# Fitting a minibinder to a YdhG-like protein

A tyrosine on a loop, touched by several binder side chains, marks this site on the target, a bacterial YdhG-like domain-containing protein. All structures and binding outcomes here are predicted, not measured.

Target: MEVSQLYEAKTTGTKRTTTPAKANKPKTHNDYLAAVTEDKRAALQKLRKAIKAAAPKAEECISYQLPAFRLNGKFLVAYGPGANHCGFYPGSVGQAFKKELKGYDTSKGTVRFSADKPLPAVLVRKLVRLRIEEKG

Starting 93-residue minibinder: GLEEKKRELKRLVRELKRELNKDERFKEILGGPFEDVEDAVKSFVREASKSEEAYRKERRDLRETARAFLSVVADSKPEMAKILRRMLRVLRN

This is the structural model for those sequences.
């Protein structure tokens, strides 16, 4: 579901005081990141920057309340804060980089890292580039 | 008891996965975040009975993970949100 249903928003220079369910939903990566803790925000901003460098034509978006990137209208990768970690969701491409991801907690479609041990930019670029190749 | 909690959590993860699989676009985008919950339940099932400290850690970690995913799905996927709230209720103590 897109956030296109915010048909009564007002932006006259005064921020609308929120209703509990809808006004707090992020529309941008900046909105999303403003709501996370400072340490996770810093780590996720580094990740975001590395993703953008690897996929300069990808569009930032919010998909199902999750900060994500699309390339040519198709989902590419996403990220987000976890309870005890930061999450990077590059799809299954992490399976090709098990050696480089040694020391990070991974699953099939997820790479987890702590806020004080962000993923190296070089590794993020490798993951994103392989993801782009998979999507054709 | 603890074994009942383990059984209930495994059932709830299966229900959550079924909901995830109903929509391929939803699965593509939220599959990773779902894996966080799935892995936290597996960890709880494996580790929570080893000591009181292990139980408290696994409970805390799973509750936090479930809340994070709940915040993602609460508005768009009411059935998944319902399942996650049940999971949190199982882990209340």
């Amino acid at each position: 579901m897109e956030v296109s249903q915010l048909y009564e928003a007002k932006t006259t220079g005064t921020k609308r005081t929120t209703t509990p369910a809808k006004a707090n939903k992020p529309k941008t990566h900046n909105d999303y990141l403003a709501a996370v803790t400072e340490d996770k925000r810093a780590a996720l901003q580094k990740l975001r920057k590395a993703i953008k460098a690897a996929a300069p034509k990808a569009e930032e978006c919010i998909s199902y309340q999750l900060p994500a990137f699309r390339l040519n209208g198709k989902f590419l990768v996403a990220y987000g804060p976890g309870a005890n970690h930061c999450g990077f969701y590059p799809g299954s491409v992490g399976q090709a980089f098990k050696k480089e991801l040694k020391g990070y907690d991974t699953s099939k479609g997820t790479v987890r890292f702590s806020a004080d041990k962000p993923l190296p930019a070089v590794l993020v670029r490798k993951l994103v580039r392989l993801r782009i190749e998979e999507k054709g | 008891g603890l074994e009942e909690k383990k059984r209930e959590l495994k059932r709830l993860v299966r229900e959550l996965k079924r909901e995830l699989n109903k929509d391929e676009r939803f699965k593509e985008i939220l599959g990773g975040p779902f894996e966080d919950v799935e892995d936290a339940v597996k960890s709880f099932v494996r580790e929570a009975s080893k000591s009181e400290e292990a139980y408290r850690k696994e409970r805390r970690d799973l509750r936090e993970t479930a809340r994070a995913f709940l915040s993602v799905v609460a508005d768009s996927k009411p059935e998944m949100a319902k399942i996650l709230r049940r999971m949190l209720r199982v882990l209340r103590n």

Each variant is built from and compared with the current lead, initially the starting design. Residues belong to the binder unless marked as the target's.

## p.Glu64Ala/p.Lys77Leu

Glu64 in helix 3 grazes target Ala83 and Asn84, while loop residue Lys77 has no steady contact. Would these substitutions help or hurt predicted binding?

Hurt. No reliable complex emerges, and the sparse original contacts do not explain why.

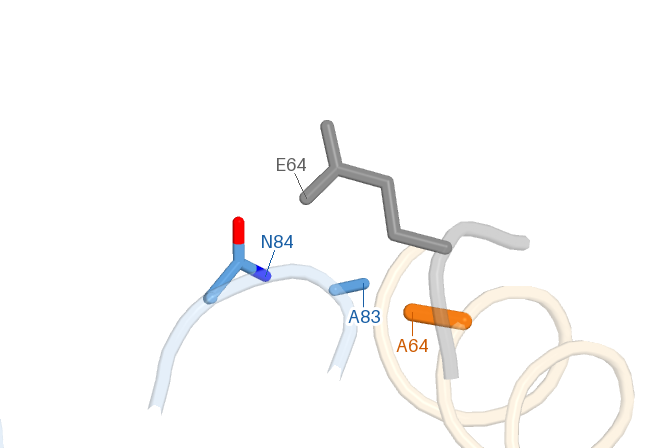
p.Glu64Ala beside target Ala83 and Asn84, with the old side chain gray, the new orange and target residues blue. Throughout, dashed lines are the polar contacts of just the one model drawn; the text follows the consensus of the predictions, so the two can differ.

## p.Arg25Lys/p.Leu30Tyr

In helix 2, Arg25 lacks a steady partner and Leu30 rests against target Tyr64 and Leu66. With both replaced, is binding predicted to drop?

Yes, and the binder's placement becomes uncertain. Tyrosine may be too bulky for leucine's niche, though its effect is not isolated.

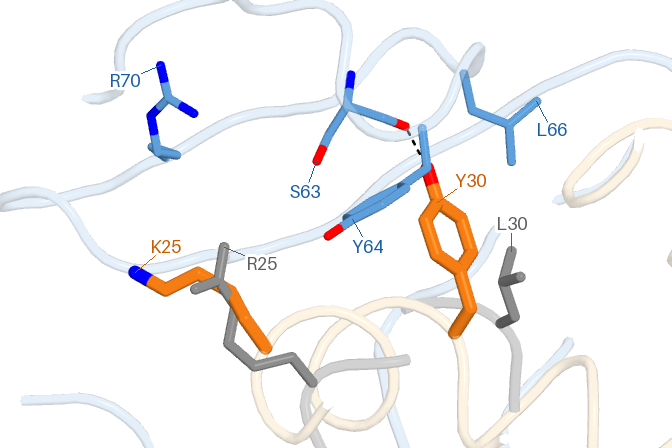
p.Arg25Lys/p.Leu30Tyr with target Ser63, Tyr64, Leu66 and Arg70.

## p.Lys5Ile/p.Phe26Met

Lys5 in helix 1 has no lasting contact; Phe26 in helix 2 touches target Tyr64. Does this variant bind less or more avidly?

About equally, by prediction. Ile5 stays unengaged and Met26 still meets target Tyr64, suggesting the ring is dispensable.

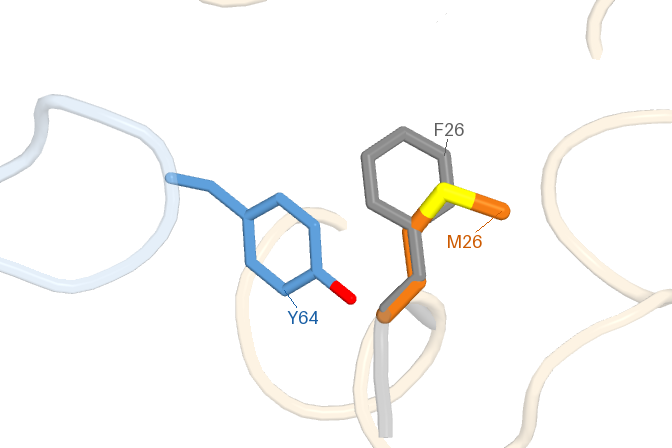
p.Phe26Met with target Tyr64.

## p.Phe26Tyr/p.Ile29Phe

Phe26 shares target Tyr64 with Ile29, which also meets target Ser63 and Phe75. Is the effect on predicted affinity positive, negative or null?

Strongly negative, with no dependable docking. Enlarging both neighbours may crowd this face of helix 2.

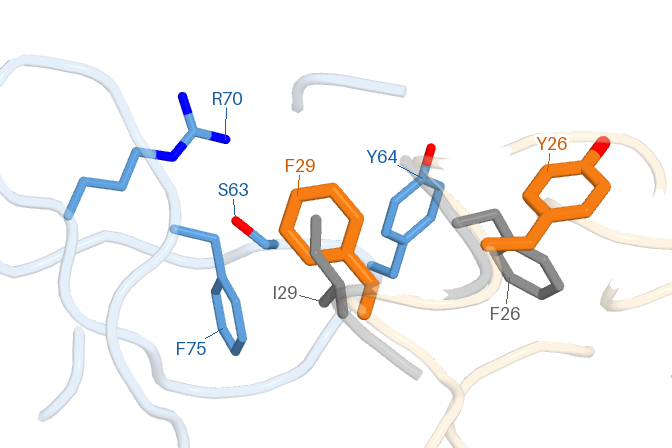
p.Phe26Tyr/p.Ile29Phe laid onto the earlier pose, with target Ser63, Tyr64 and Phe75.

## p.Asp23Arg/p.Asp75Pro

Both sit in loops: Asp23 has no steady partner, while Asp75 forms a salt bridge with target Lys25. Would replacing them help or hurt predicted binding?

Neither, really. Pro75 meets target Gln65 and Lys77 reaches target Tyr64, perhaps offsetting the lost bridge.

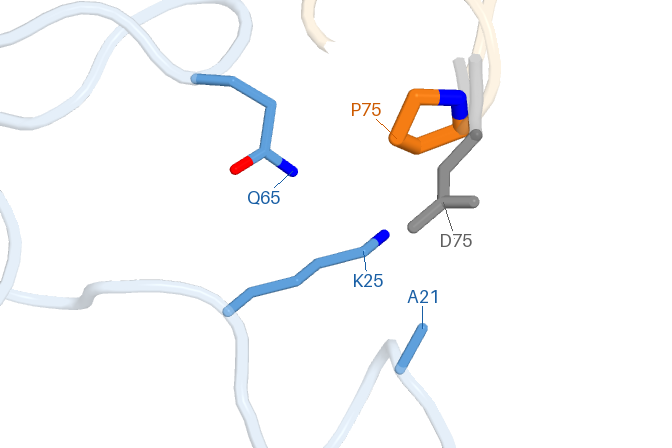
p.Asp75Pro with target Lys25 and Gln65.

## p.Arg25Asp/p.Glu28Met

Arg25 is unengaged, but Glu28 lies against target Phe75 and pairs with target Arg131 and Lys135. Assume both change: is binding predicted to drop?

Yes, and no convincing complex forms. Neutral methionine cannot keep those salt bridges, a plausible cause, although Asp25 may contribute.

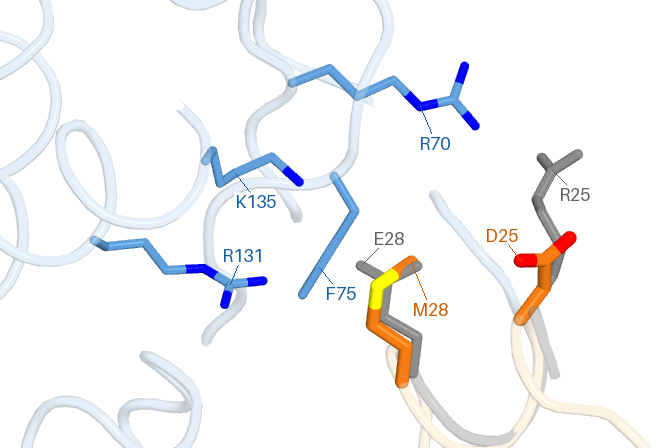
p.Arg25Asp/p.Glu28Met with target Arg70, Phe75, Arg131 and Lys135.

## p.Phe26Ala/p.Ile29Glu/p.Glu64Ala

Phe26 and Ile29 lean on target Tyr64, and Glu64 brushes target Ala83 and Asn84. Does this variant bind less or more avidly?

Far more avidly, by prediction, and it becomes the current lead. Glu29 hydrogen-bonds to target Ser63 while retaining contact with target Tyr64 and Phe75; both alanines only skim the surface. Arg25 now engages target Ser63 and Tyr64, and Val72 reaches target Leu66. Less bulk and a new polar bond may seat helix 2 better, but the credit cannot be divided.

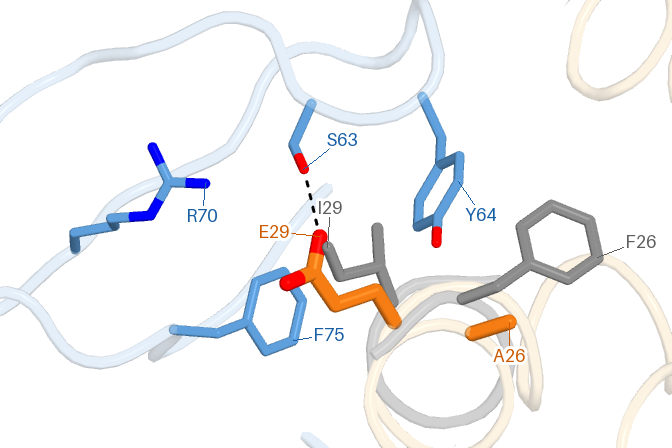
p.Phe26Ala/p.Ile29Glu with target Ser63, Tyr64, Arg70 and Phe75.

## p.Arg25Leu/p.Ala64Val

Arg25 engages target Ser63 and Tyr64 despite the like charge of nearby target Arg70. Ala64 grazes target Ala83. Is the effect on predicted affinity positive, negative or null?

Negative. Val64 settles against target Ala83, but Leu25 holds no steady contact and Lys77 leaves target Tyr64. Arginine's contacts seem to outweigh its repulsion.

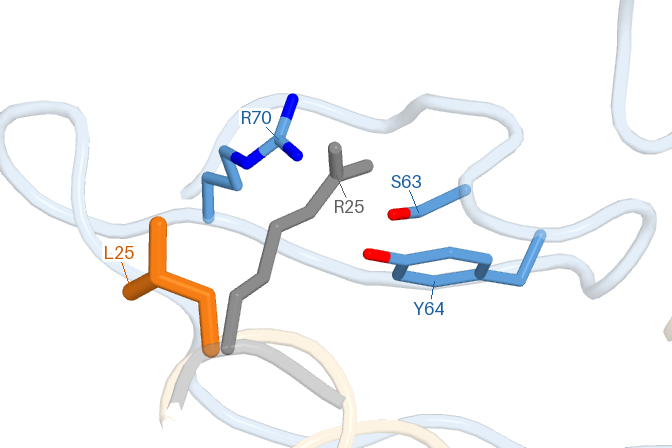
p.Arg25Leu with target Ser63, Tyr64 and Arg70.

## p.Val72His/p.Lys77Leu

Val72 in helix 3 touches target Tyr64 and Leu66, and Lys77 meets the same tyrosine. Would these substitutions help or hurt predicted binding?

Help, and both carry forward. His72 keeps valine's contacts and adds hydrogen bonds to the backbone of target Tyr64 and Gln65, possibly explaining the gain. Leu77 stays on the tyrosine, while Ser76 loses it.

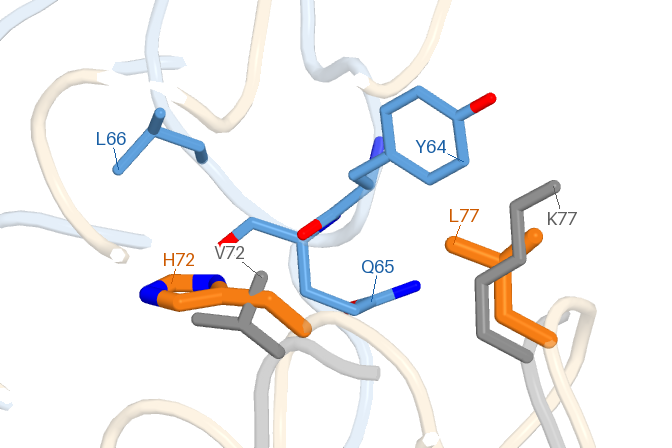
p.Val72His/p.Lys77Leu with target Tyr64, Gln65 and Leu66.

## p.Gly32Tyr/p.Pro33Phe

In helix 2, Gly32's backbone hydrogen-bonds to target Thr110, and Pro33 rests on target Tyr89. With aromatics introduced, is binding predicted to drop?

Yes, steeply, leaving no trustworthy arrangement. This close approach probably lacks room for two large rings.

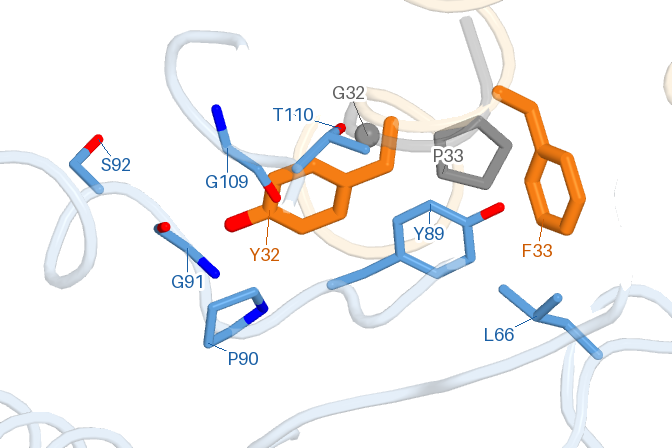
p.Gly32Tyr/p.Pro33Phe laid onto the earlier pose, with target Tyr89 and Thr110.

## p.Arg25Met/p.Asp36Lys

Arg25 hydrogen-bonds to target Ser63. Asp36 bonds to target His85 and Tyr89 and pairs with target Arg112. Does this variant bind less or more avidly?

Far less, by prediction, with no settled placement. Lys36 likely repels target Arg112, and Met25 cannot reproduce arginine's hydrogen bond.

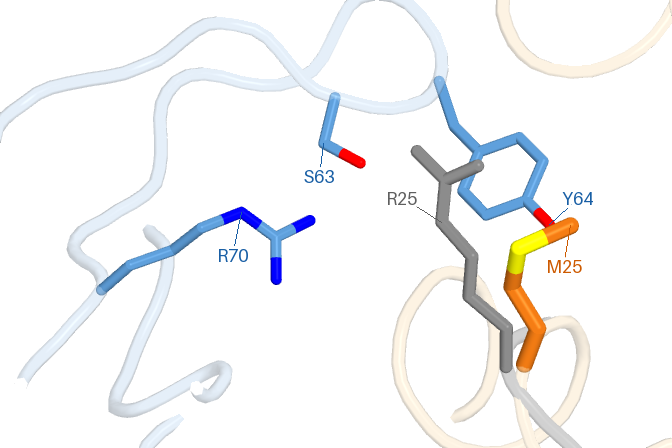
p.Arg25Met laid onto the earlier pose, with target Ser63, Tyr64 and Arg70.

## p.Arg25Trp/p.His72Ser

Arg25 and His72 both touch target Tyr64 and make hydrogen bonds at or beside it. Is the effect on predicted affinity positive, negative or null?

Strongly negative, and the docking is unreliable. Tryptophan may fit poorly, while serine is probably too short to replace histidine.

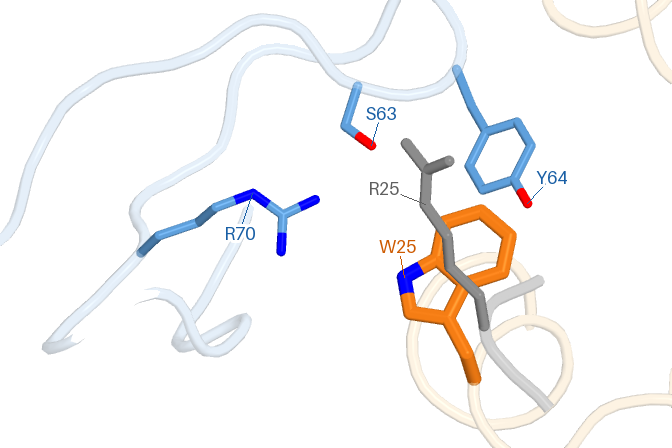
p.Arg25Trp laid onto the earlier pose, with target Ser63, Tyr64 and Arg70.

## p.Arg25Lys/p.Glu29Gln/p.Gly32Glu

Arg25 bonds to target Ser63, Glu29 pairs with target Arg70, and Gly32 bonds to target Thr110. Would these substitutions help or hurt predicted binding?

Hurt badly. Lys25 merely brushes target Tyr64, and Gln29 keeps its hydrogen bond to target Ser63 but loses the salt bridge. Glu32 adds contacts with target Tyr89, Gly91 and Gly109, while Glu35 loses its bond to the backbone of target Lys108. The additions apparently cannot repay the losses.

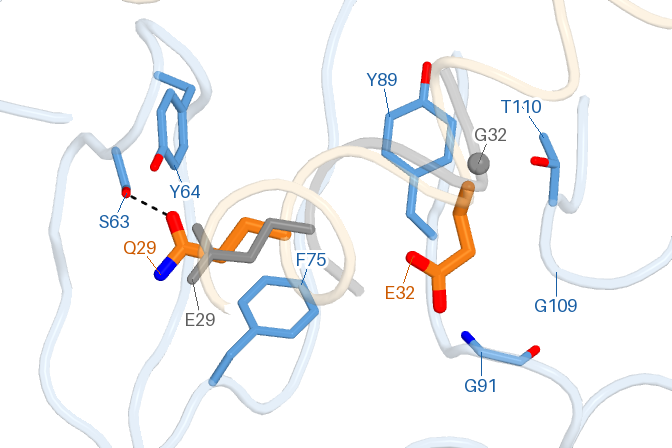
p.Glu29Gln/p.Gly32Glu with target Ser63, Tyr89, Gly91 and Thr110.

## p.Glu35Arg/p.Asp61Phe

Glu35 lies along the target's Ser107 to Thr110 stretch, and Asp61 in helix 3 hydrogen-bonds to target Asn84. With both acids replaced, is binding predicted to drop?

No, it is predicted to rise, making this the current lead. Arg35 rests on target Ser107 and Thr110 and bonds to the backbone of target Lys108. Phe61 covers target Ala83 and Asn84, and Asp36 replaces Gly32 in bonding to target Thr110. Added packing may outweigh the lost hydrogen bonds.

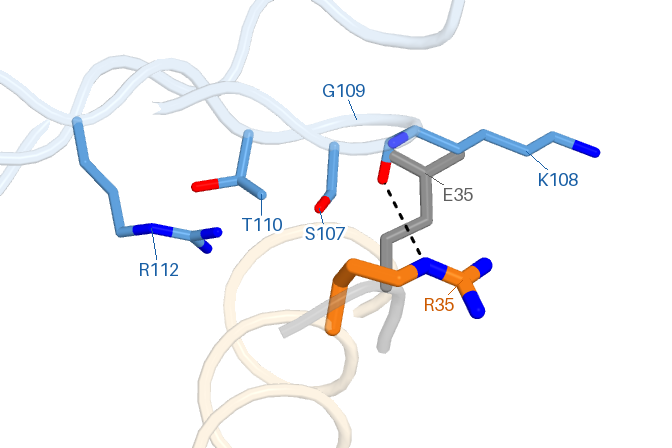
p.Glu35Arg with target Ser107, Lys108 and Thr110.

## p.Ala26Met/p.Glu29Phe/p.Phe61Leu

Ala26 touches target Tyr64, Glu29 bonds to target Ser63 and Arg70, and Phe61 covers target Ala83 and Asn84. Does this variant bind less or more avidly?

Far less, by prediction. Met26 keeps target Tyr64 and Leu61 only target Asn84. Phe29 reaches target Ala68 but forfeits glutamate's polar bonds. Arg25 also loses target Tyr64 and Glu28 its bridge to target Arg131, suggesting that extra bulk disturbs helix 2.

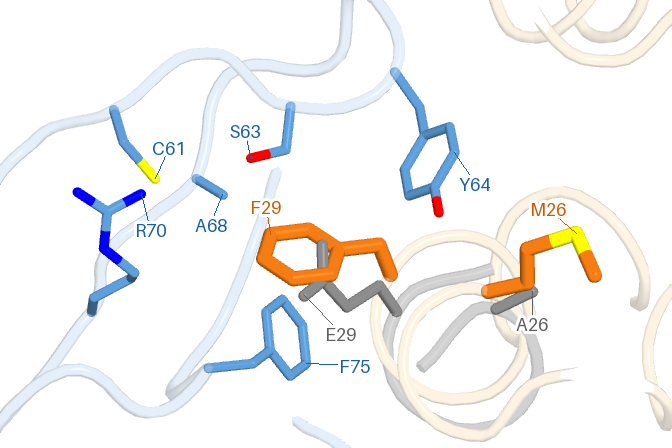
p.Ala26Met/p.Glu29Phe with target Ser63, Tyr64, Ala68 and Arg70.

## p.Phe61Ala/p.His72Glu

Phe61 covers target Ala83 and Asn84, while His72 engages target Tyr64 and Leu66. Is the effect on predicted affinity positive, negative or null?

Roughly null, so the current lead stands. Glu72 retains only target Leu66, but Thr65 and the backbone of Ala61 hydrogen-bond to target Asn84, perhaps compensating.

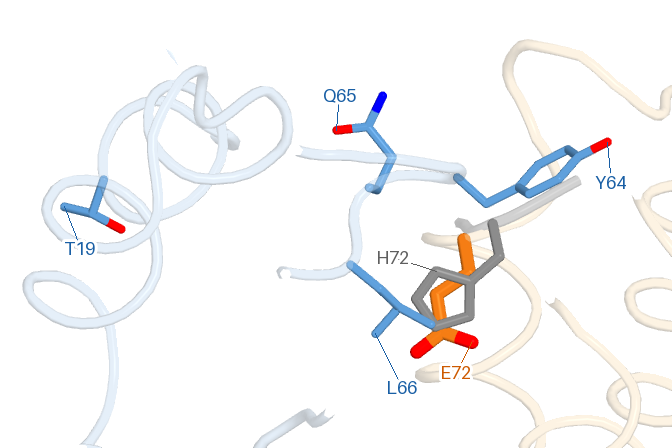
p.His72Glu with target Tyr64, Gln65 and Leu66.

## What the predictions favor

The best design carries p.Phe26Ala/p.Ile29Glu/p.Glu35Arg/p.Asp61Phe/p.Glu64Ala/p.Val72His/p.Lys77Leu and is predicted to bind far better than the start.

Its sequence: GLEEKKRELKRLVRELKRELNKDERAKEELGGPFRDVEDAVKSFVREASKSEEAYRKERRFLRATARAFLSHVADSLPEMAKILRRMLRVLRN

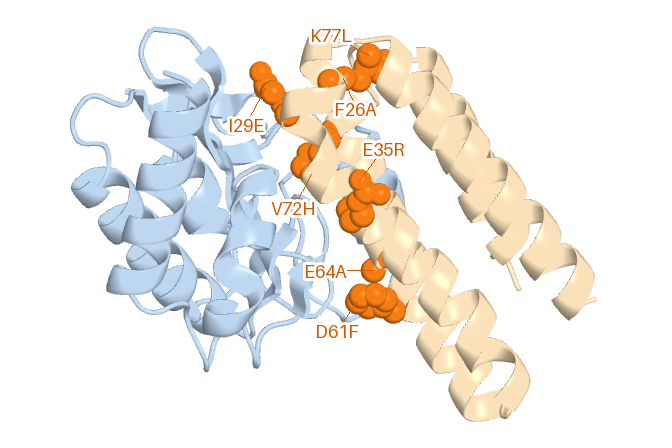
The final complex, with the target pale blue, the binder pale orange and changed side chains as orange spheres.

The predictions favor a helix 2 whose acids meet the target's positive charges: Glu28 with target Arg131 and Lys135, Glu29 with target Arg70, and Asp36 and Asp39 with target Arg112. Around target Tyr64, they favor hydrogen-bonding Arg25 and His72, small Ala26, and leucines at 30 and 77. Arg35 and Phe61 together suit the flanking surfaces, although positions 61 and 72 tolerate a joint replacement.

Variants that replace Arg25, remove the acid at 28, 29 or 36, or put aromatics at 29, 30, 32 or 33 all fare worse in prediction, so these are changes to avoid. Each lesson comes from combined substitutions, and context matters: Ala64 and Leu77 together lower the starting design's predicted binding, yet both belong to the best design.